The binder covers a surface made mostly of loops, where phenylalanines, a tryptophan and a proline lie among smaller polar residues and a few charged ones. This surface belongs to a lipocalin/cytosolic fatty-acid binding domain-containing protein from Cytophagales.

The target sequence is: MKYVVVPLILLLLFSCNESGDENDPLETVSVDLEKYTGRWYEIASFPNTFQEGCKCTYAEYTKKEDYIKVYNRCIQDGEVSDISGKAFPAGEGKLKVQFFWPFKGDYYVIDVGDNYEYALVGAPSRGSLWILSRTREIDDDLFNRLVKLAEDNGFDTSQLQKTPQEGCES

The starting design, a 65-residue minibinder, is: DEEQERLIKKAAKIMKQFFPDYTEEEIEELLRLAIEKNRLPFIPAGVIIKVKDGKLYVYDLREQQ

The two are predicted to dock like this:
Amino acid sequence: MKYVVVPLILLLLFSCNESGDENDPLETVSVDLEKYTGRWYEIASFPNTFQEGCKCTYAEYTKKEDYIKVYNRCIQDGEVSDISGKAFPAGEGKLKVQFFWPFKGDYYVIDVGDNYEYALVGAPSRGSLWILSRTREIDDDLFNRLVKLAEDNGFDTSQLQKTPQEGCES
Amino acid sequence: DEEQERLIKKAAKIMKQFFPDYTEEEIEELLRLAIEKNRLPFIPAGVIIKVKDGKLYVYDLREQQ
């Protein structure tokens, strides 16, 4: 018996809070959506099935009247792979992004540079994380600070993979 | 009906692989929305999912030998 739970059952009063992060809200920062528009290069992200094999990944955000147009693009197997979707405001620093009806992803801006030069974005589940930048590369110091910030917010950053941005079109 | 519920649950398990931030139960509800709206949801590679006349059809080509 691996876990002999208290025989008395009393006392399955134990708390499952040791992880600390299962029920913790993911805090966001205020975002000026006009300043958040434009191109964002992906510096690193958690693996996901849709981006497998992607290089030179970027998103382009265009503000519309009631939503933000989202355009994602990468080079996958030597060819352009792209998709368009919509992001809907859902609170301060919170968006819901839809590429594939009826599914929407939660998009929480955990941090954004004072000049909107970088962004740290994740899902409240902590199952998705992106480091974004206006440039295809960022300083190691900035990268390490963003990784630390993600860890402090309960993300398992051992999953984080740097996105190849070498040799891409400018 | 019972067959439709089974197909919804099967499809949700498949979709979970593509949408890990959803629970299976949340995906089931979204699939019910697709059936209600008689509208085709996203179809992952290697799977055929159809919505026709308020019914869901699921064929997992990855299970064909």

All structures and effects on binding here are computed, not measured, and may be mistaken. Each trial makes one or more swaps in the best binder so far, called the current lead, and is judged against it. The starting design cannot be placed on the target with confidence.

Trial 1 swaps proline 41 to aspartate in the binder's first strand, and predicted affinity is far higher. The binder now takes a defined position, although Asp41 only grazes target Phe100. So slight a contact hardly explains the gain. Removing proline frees the backbone and restores its amide hydrogen, which may let the strand settle against the target. This variant becomes the current lead.

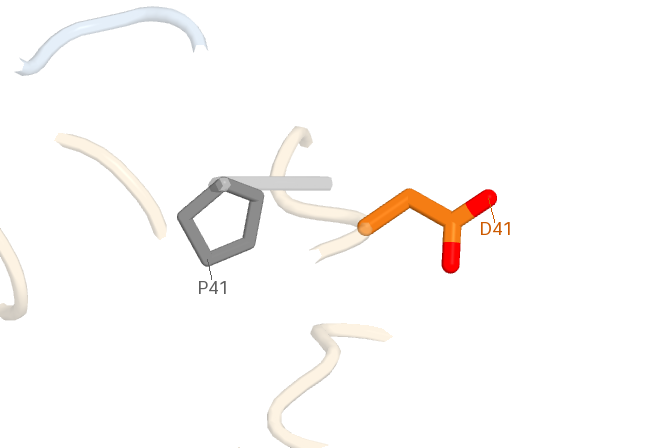
Proline 41 to aspartate, with the old binder laid onto the new pose, the old side chain gray and the new one orange; target residues, blue in close-ups, are too distant to be drawn here. Dashes in these pictures mark polar contacts in a single prediction; only those that persist from model to model count as bonds in the text.

Trial 2 combines two loop swaps, aspartate 21 to serine and arginine 62 to methionine, and is predicted to be harmful. Asp21 rests against target Ala123, Ser125 and Gly127, and hydrogen bonds to Ser125, Ser128 and the backbone of Gly127 and Ser128. The shorter, neutral Ser21 holds no lasting contact, and Met62 gives up the arginine's light touch on target Thr49. The binder also shifts, losing the hydrogen bond from its Gln17 backbone to target Thr49 and the packing of its Tyr22 on target Lys104. Either swap could be responsible, and neither is kept.

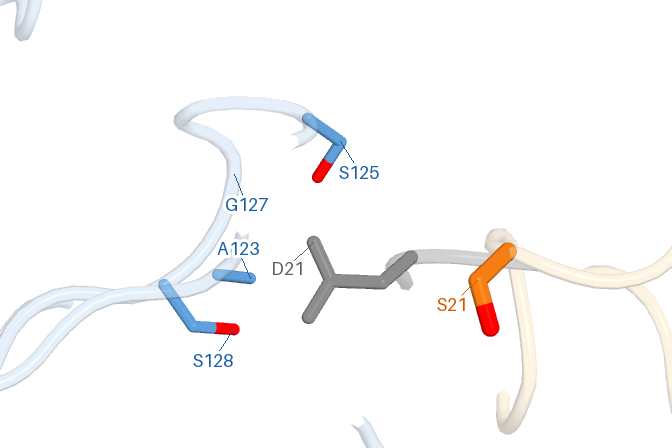
Aspartate 21 to serine, with target Ala123, Ser125, Gly127 and Ser128.

In trial 3, leucine 33 to valine and arginine 39 to leucine together lower predicted affinity. Leu33, in the binder's second helix, lies against target Trp101 and Pro102, whereas the shorter valine scarcely reaches Trp101. At binder loop position 39, leucine still meets Trp101 but carries no charge. Thinner packing and the lost charge are both plausible causes, and the current lead stands.

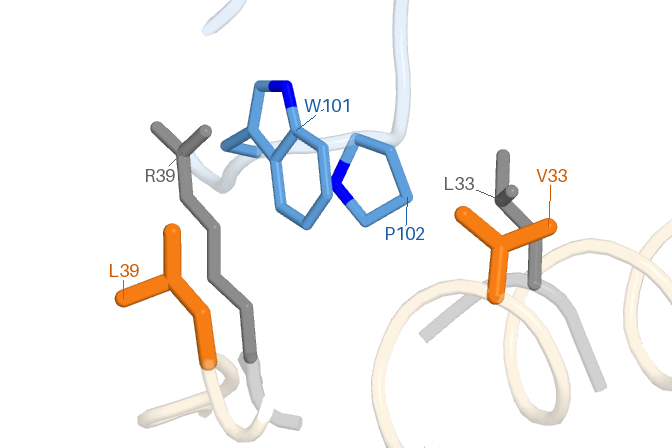
Leucine 33 to valine and arginine 39 to leucine, with target Trp101 and Pro102.

Trial 4, arginine 62 to leucine, is predicted to be harmful. The binder's Arg62 only brushes target Thr49, and leucine finds no stable partner, so the contacts explain little. The target sequence is acidic overall, and a positive charge here may help from a distance, which would also fit the methionine result. Arg62 stays.

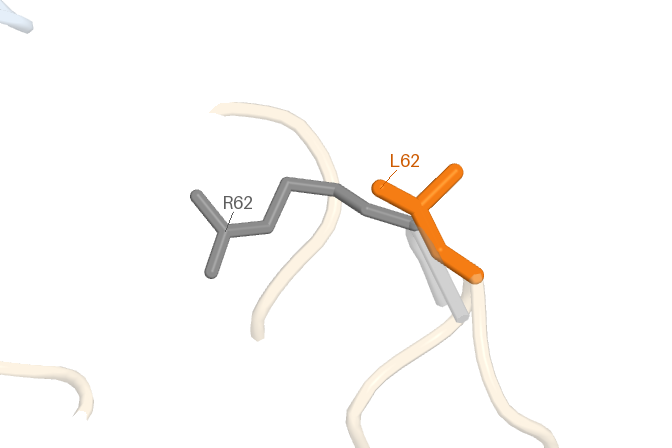
Arginine 62 to leucine, with the old binder laid onto the new pose and no target residue near enough to draw.

Predicted affinity is lower in trial 5, which swaps aspartate 21 to glutamine. The longer, neutral side chain hydrogen bonds to the backbone of target Lys104 and abandons the network around target Ser125. The binder also loses its Gln17 backbone bond to target Thr49 and its Phe19 packing on target Phe50. Taken with the serine variant, this suggests that a short carboxylate suits the hydroxyls and backbone amides of this target loop. The swap is dropped.

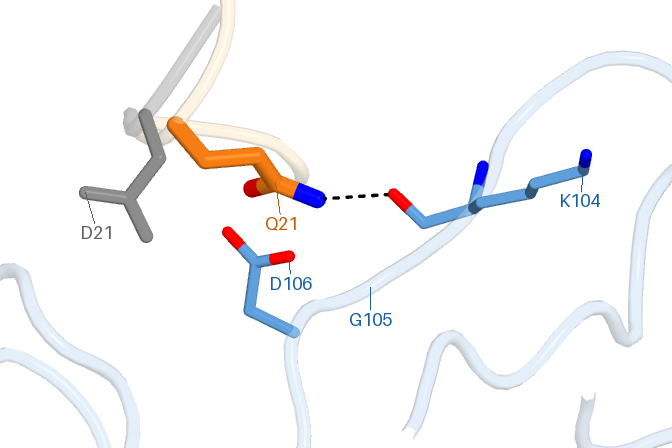
Aspartate 21 to glutamine, with the old binder laid onto the new pose beside target Lys104, Gly105 and Asp106.

Trial 6 changes leucine 40 to histidine and is predicted to be very harmful. Leu40 sits in a binder loop, in glancing contact with target Trp101, Pro102 and Phe103. With histidine there, the binder can no longer be placed reliably. Those light contacts do not account for so large an effect, though a polar ring may sit poorly by this hydrophobic patch or unsettle the binder's own fold. Leu40 is retained.

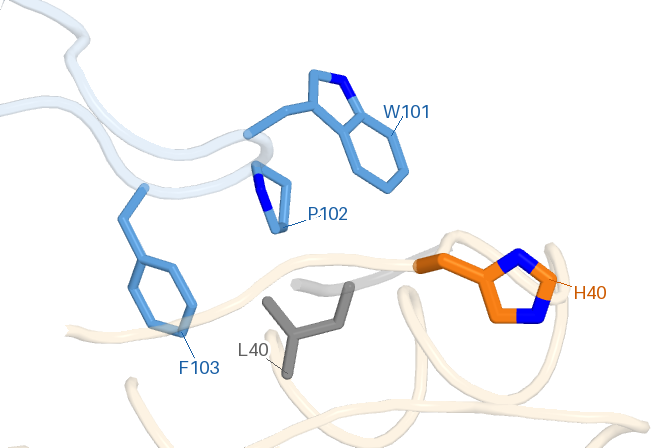
Leucine 40 to histidine, with the variant laid onto the earlier pose beside target Trp101, Pro102 and Phe103.

Trial 7 pairs isoleucine 27 to tyrosine with arginine 39 to tryptophan, and predicted affinity is far lower. In the current lead, Ile27 of the second helix presses on target Phe103, and Arg39 lies against target Trp101. The variant has no dependable pose, so its contacts cannot be read. Bulky rings may crowd the target's own aromatic residues, but the two effects cannot be separated. Both swaps are discarded.

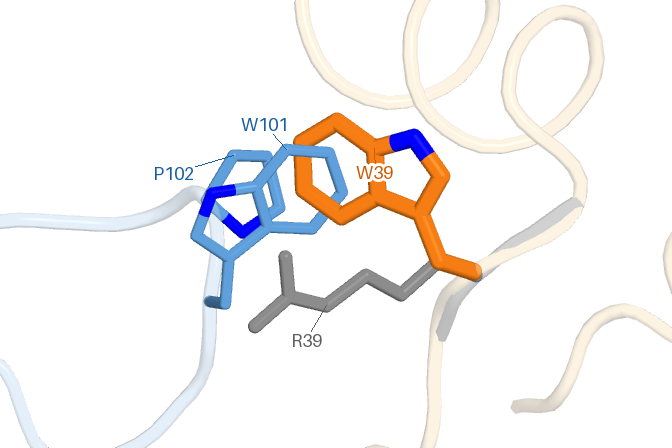
Arginine 39 to tryptophan, with the variant laid onto the earlier pose beside target Trp101 and Pro102.

In trial 8, the combination of leucine 30 to lysine and proline 44 to alanine is predicted to be helpful. Lys30, in the second helix, covers target Pro102 and Phe103 as leucine does, presumably with its hydrocarbon stem. Ala44, in the first strand, keeps the proline's contact with target Phe50, while binder Tyr22 stops packing against target Lys104. The contacts show no clear source for the gain, which could come from the added positive charge or a less constrained strand. Both swaps enter the current lead.

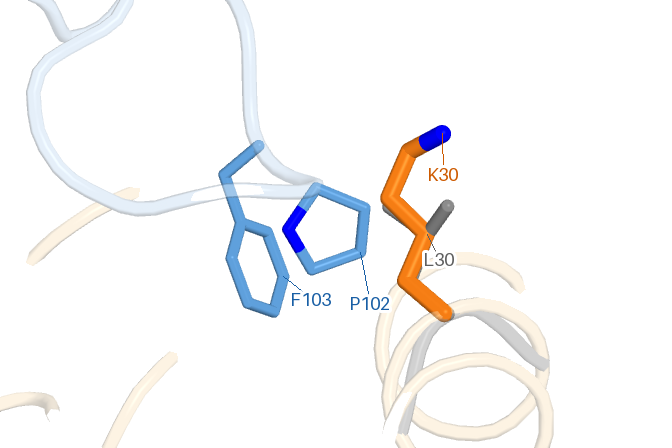
Leucine 30 to lysine, with the old binder laid onto the new pose beside target Pro102 and Phe103.

Swapping alanine 45 to glutamine in trial 9 gives higher predicted affinity. From its binder loop, alanine just reaches target Thr49. Glutamine lies against target Phe50 and hydrogen bonds to that residue's backbone. Its length and amide tip probably let it add both packing and a polar anchor at the edge of the aromatic patch. Gln45 is carried forward.

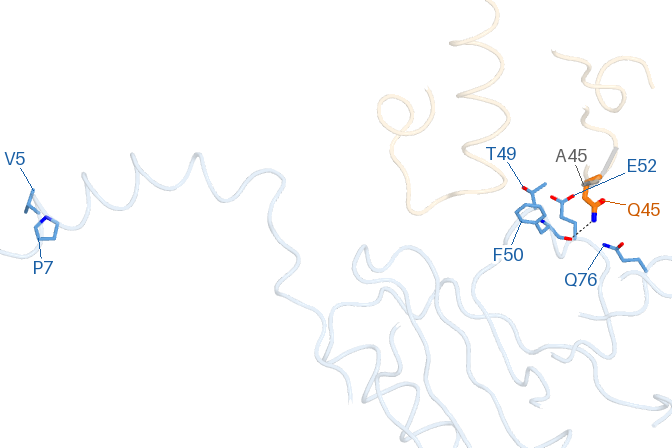
Alanine 45 to glutamine, with nearby target residues including Thr49, Phe50, Glu52 and Gln76.

Trial 10, leucine 33 to glutamate, is predicted to be harmless, with affinity about unchanged. Both side chains rest on target Trp101, so the methylene groups of glutamate appear to stand in for leucine. Reach may matter more than hydrophobicity at this helix position, consistent with the weaker contact of valine. With nothing gained, the current lead keeps Leu33.

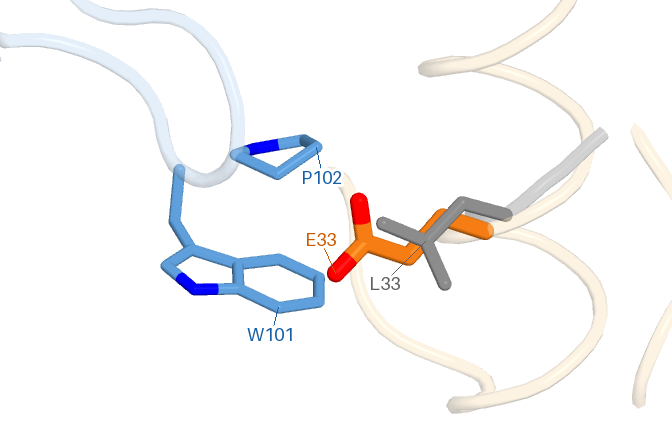
Leucine 33 to glutamate, with target Trp101 and Pro102.

Trial 11 swaps phenylalanine 42 to asparagine, and predicted affinity is much lower. Phe42, in the binder's first strand, bridges target Phe50 and Phe100, while asparagine only skims Phe100. Binder Ala44 loses its packing on Phe50, and Gln45 loses its bond to the Phe50 backbone. New contacts do not compensate: binder Ala34 meets target Pro102, and binder Asp41 settles on target Phe100 and forms a backbone-to-backbone hydrogen bond with Trp101. The large ring seems to seat this strand against Phe50, and it is retained.

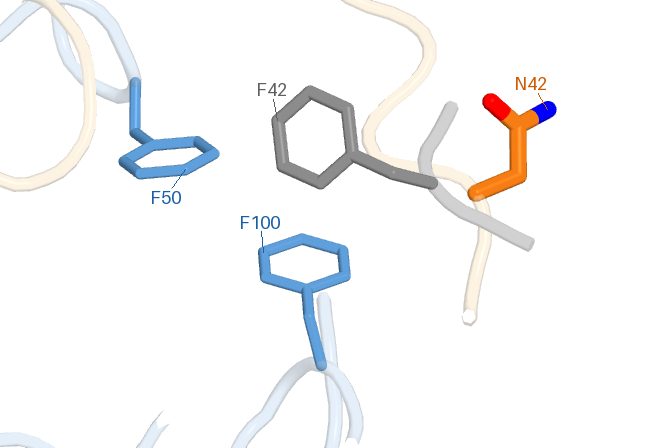
Phenylalanine 42 to asparagine, with target Phe50 and Phe100.

Trial 12 joins glutamine 17 to glutamate with lysine 50 to tyrosine and is predicted to be helpful. In the first helix, Glu17 keeps a hydrogen bond from its backbone to target Thr49, though the backbone-to-backbone bond goes. Binder position 50, in the second strand, has no persistent target contact before or after. Binder Asp21 loses its packing on target Ser125 and Gly127 and its bond to the Gly127 backbone. These changes do not explain the gain, and neither swap can be credited alone. Both join the current lead.

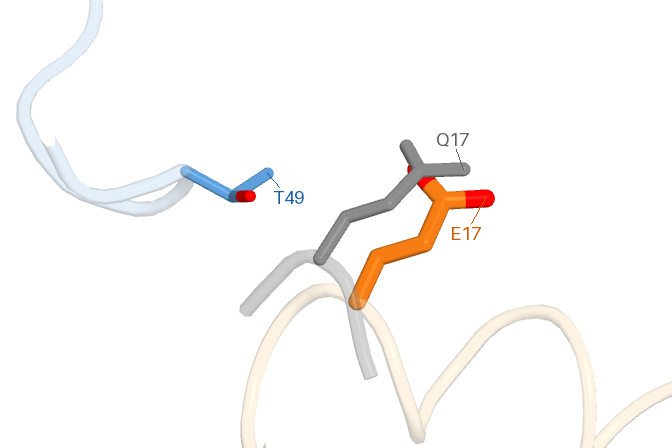
Glutamine 17 to glutamate, with target Thr49.

With phenylalanine 19 to isoleucine, trial 13 has far lower predicted affinity. The binder's loop residue Phe19 spans target Phe50 and Phe103, but isoleucine reaches only Phe103. Binder Asp21 regains packing on target Ser125 without making up the loss. Hydrophobicity alone is apparently not enough here, and a broad ring may be needed to touch both target loops. Phe19 stays.

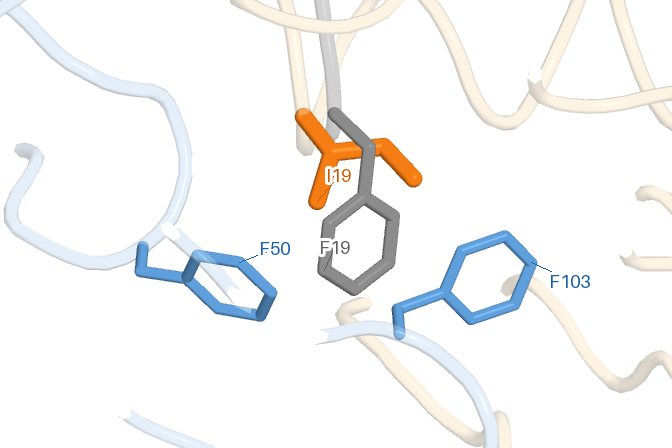
Phenylalanine 19 to isoleucine, with target Phe50 and Phe103.

In trial 14, arginine 39 to lysine together with glutamine 45 to glutamate is predicted to be very harmful. Lys39 still lies on target Trp101. Gln45 packs against target Phe50 and, in the current lead, bonds to the backbones of Phe50 and Glu52, whereas Glu45 keeps none of this. Glutamate cannot donate a hydrogen bond as the amide can, and may be repelled by target Glu52, although the lysine could share the blame. Binder Asp21 gains contacts with target Ala123, Ser125 and Gly127, but the pair is rejected.

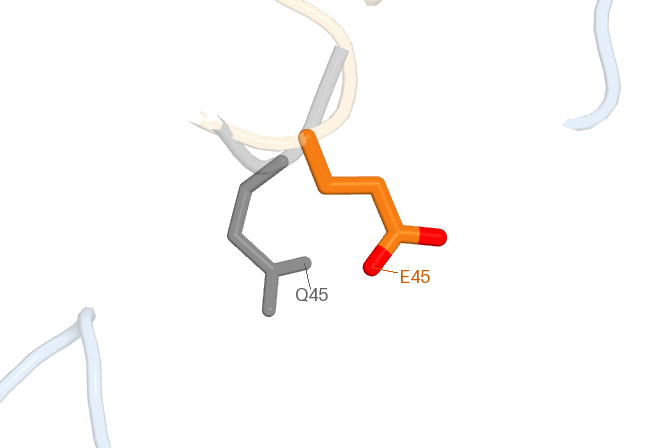
Glutamine 45 to glutamate, with the old binder laid onto the new pose and no target residue close enough to show.

Trial 15 swaps arginine 39 to tyrosine, and predicted affinity is lower. Tyrosine maintains the contact with target Trp101, and binder Asp21 gains packing on target Ser125 and a bond to Ser128, so lost contacts are not the explanation. This single swap suggests that arginine offers more than packing, perhaps a cation–π interaction with the tryptophan ring. The current lead is unchanged.

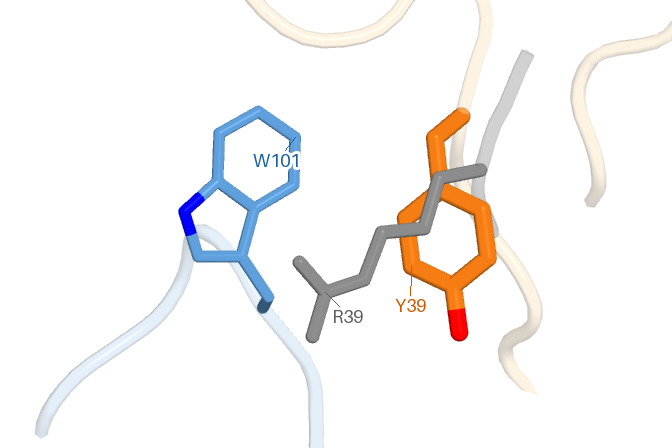
Arginine 39 to tyrosine, with target Trp101.

Lysine 37 to glutamate and arginine 39 to serine, made together in trial 16, are predicted to be strongly harmful. Lys37, in the second helix, and Arg39 both lean on target Trp101, as do their replacements, and binder Asp21 gains contacts with target Ala123, Ser125 and Gly127. Charge is the likelier cause, since the swaps turn a positive patch negative beside an electron-rich ring on an acidic target. Neither is kept.

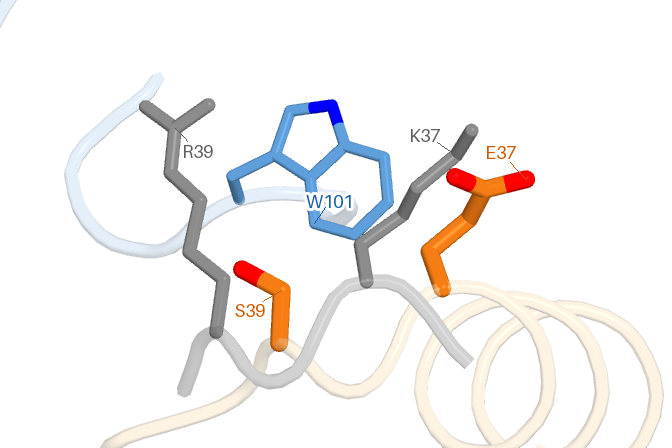
Lysine 37 to glutamate and arginine 39 to serine, with target Trp101.

Trial 17 combines isoleucine 43 to asparagine with glutamine 45 to tyrosine, giving far lower predicted affinity. In the first strand, Asn43 loses the isoleucine's faint contact with target Phe100. Tyr45 preserves the packing and backbone bond at target Phe50 but not the bond to Glu52. The binder shifts, and its Ala44 leaves Phe50. Either a polar residue in the strand or a bulkier one in the loop could displace this segment, and both swaps are dropped.

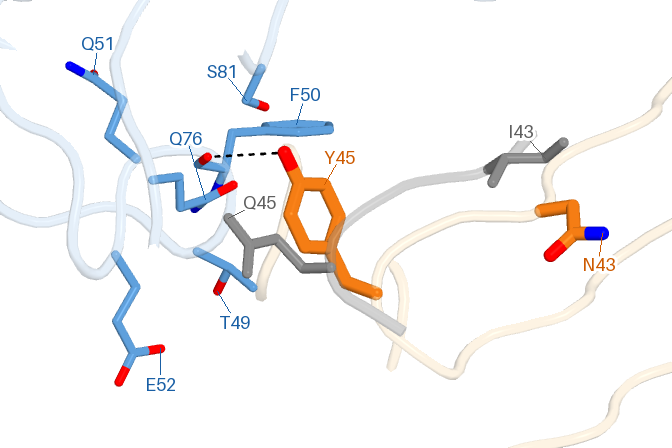
Glutamine 45 to tyrosine and isoleucine 43 to asparagine, with target residues including Thr49, Phe50, Gln51 and Glu52.

The best design overall is the lead from trial 12, which carries Glu17, Lys30, Asp41, Ala44, Gln45 and Tyr50. Its predicted affinity is far higher than that of the start, and its interface is modelled with confidence.

Its sequence is: DEEQERLIKKAAKIMKEFFPDYTEEEIEEKLRLAIEKNRLDFIAQGVIIYVKDGKLYVYDLREQQ

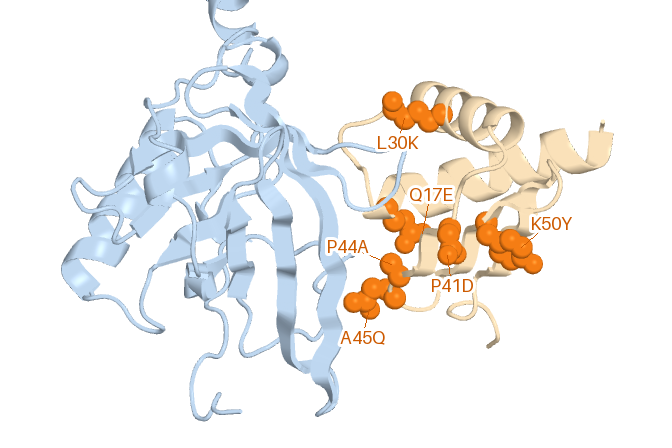
The whole final complex, with the target pale blue, the binder pale orange and the side chains that differ from the start as orange spheres.

The predictions favor a binder that wraps the target's aromatic loop residues. Phenylalanines at binder positions 19 and 42 link target Phe50 to Phe103 and Phe100, respectively, and binder Phe18 and Ala44 add to the cover on Phe50. Binder Met15, Tyr22, Ile27, Lys30 and Leu31 supply nonpolar surface around target Phe103. Beside target Trp101, long positive side chains appear preferred, most clearly Arg39 and possibly Lys37, while position 33 accepts leucine or glutamate.

At the polar edges, the predictions favor a short carboxylate at binder position 21, facing target Ser125, and a glutamine at position 45 to bond with the backbone of target Phe50 and Glu52. They also favor keeping binder Leu40 and Arg62 despite their light contacts, and aspartate over proline at position 41. The changes to avoid are shrinking the bridging rings, removing positive charge near target Trp101, placing a polar residue at position 40 and, probably, putting an acid at position 45.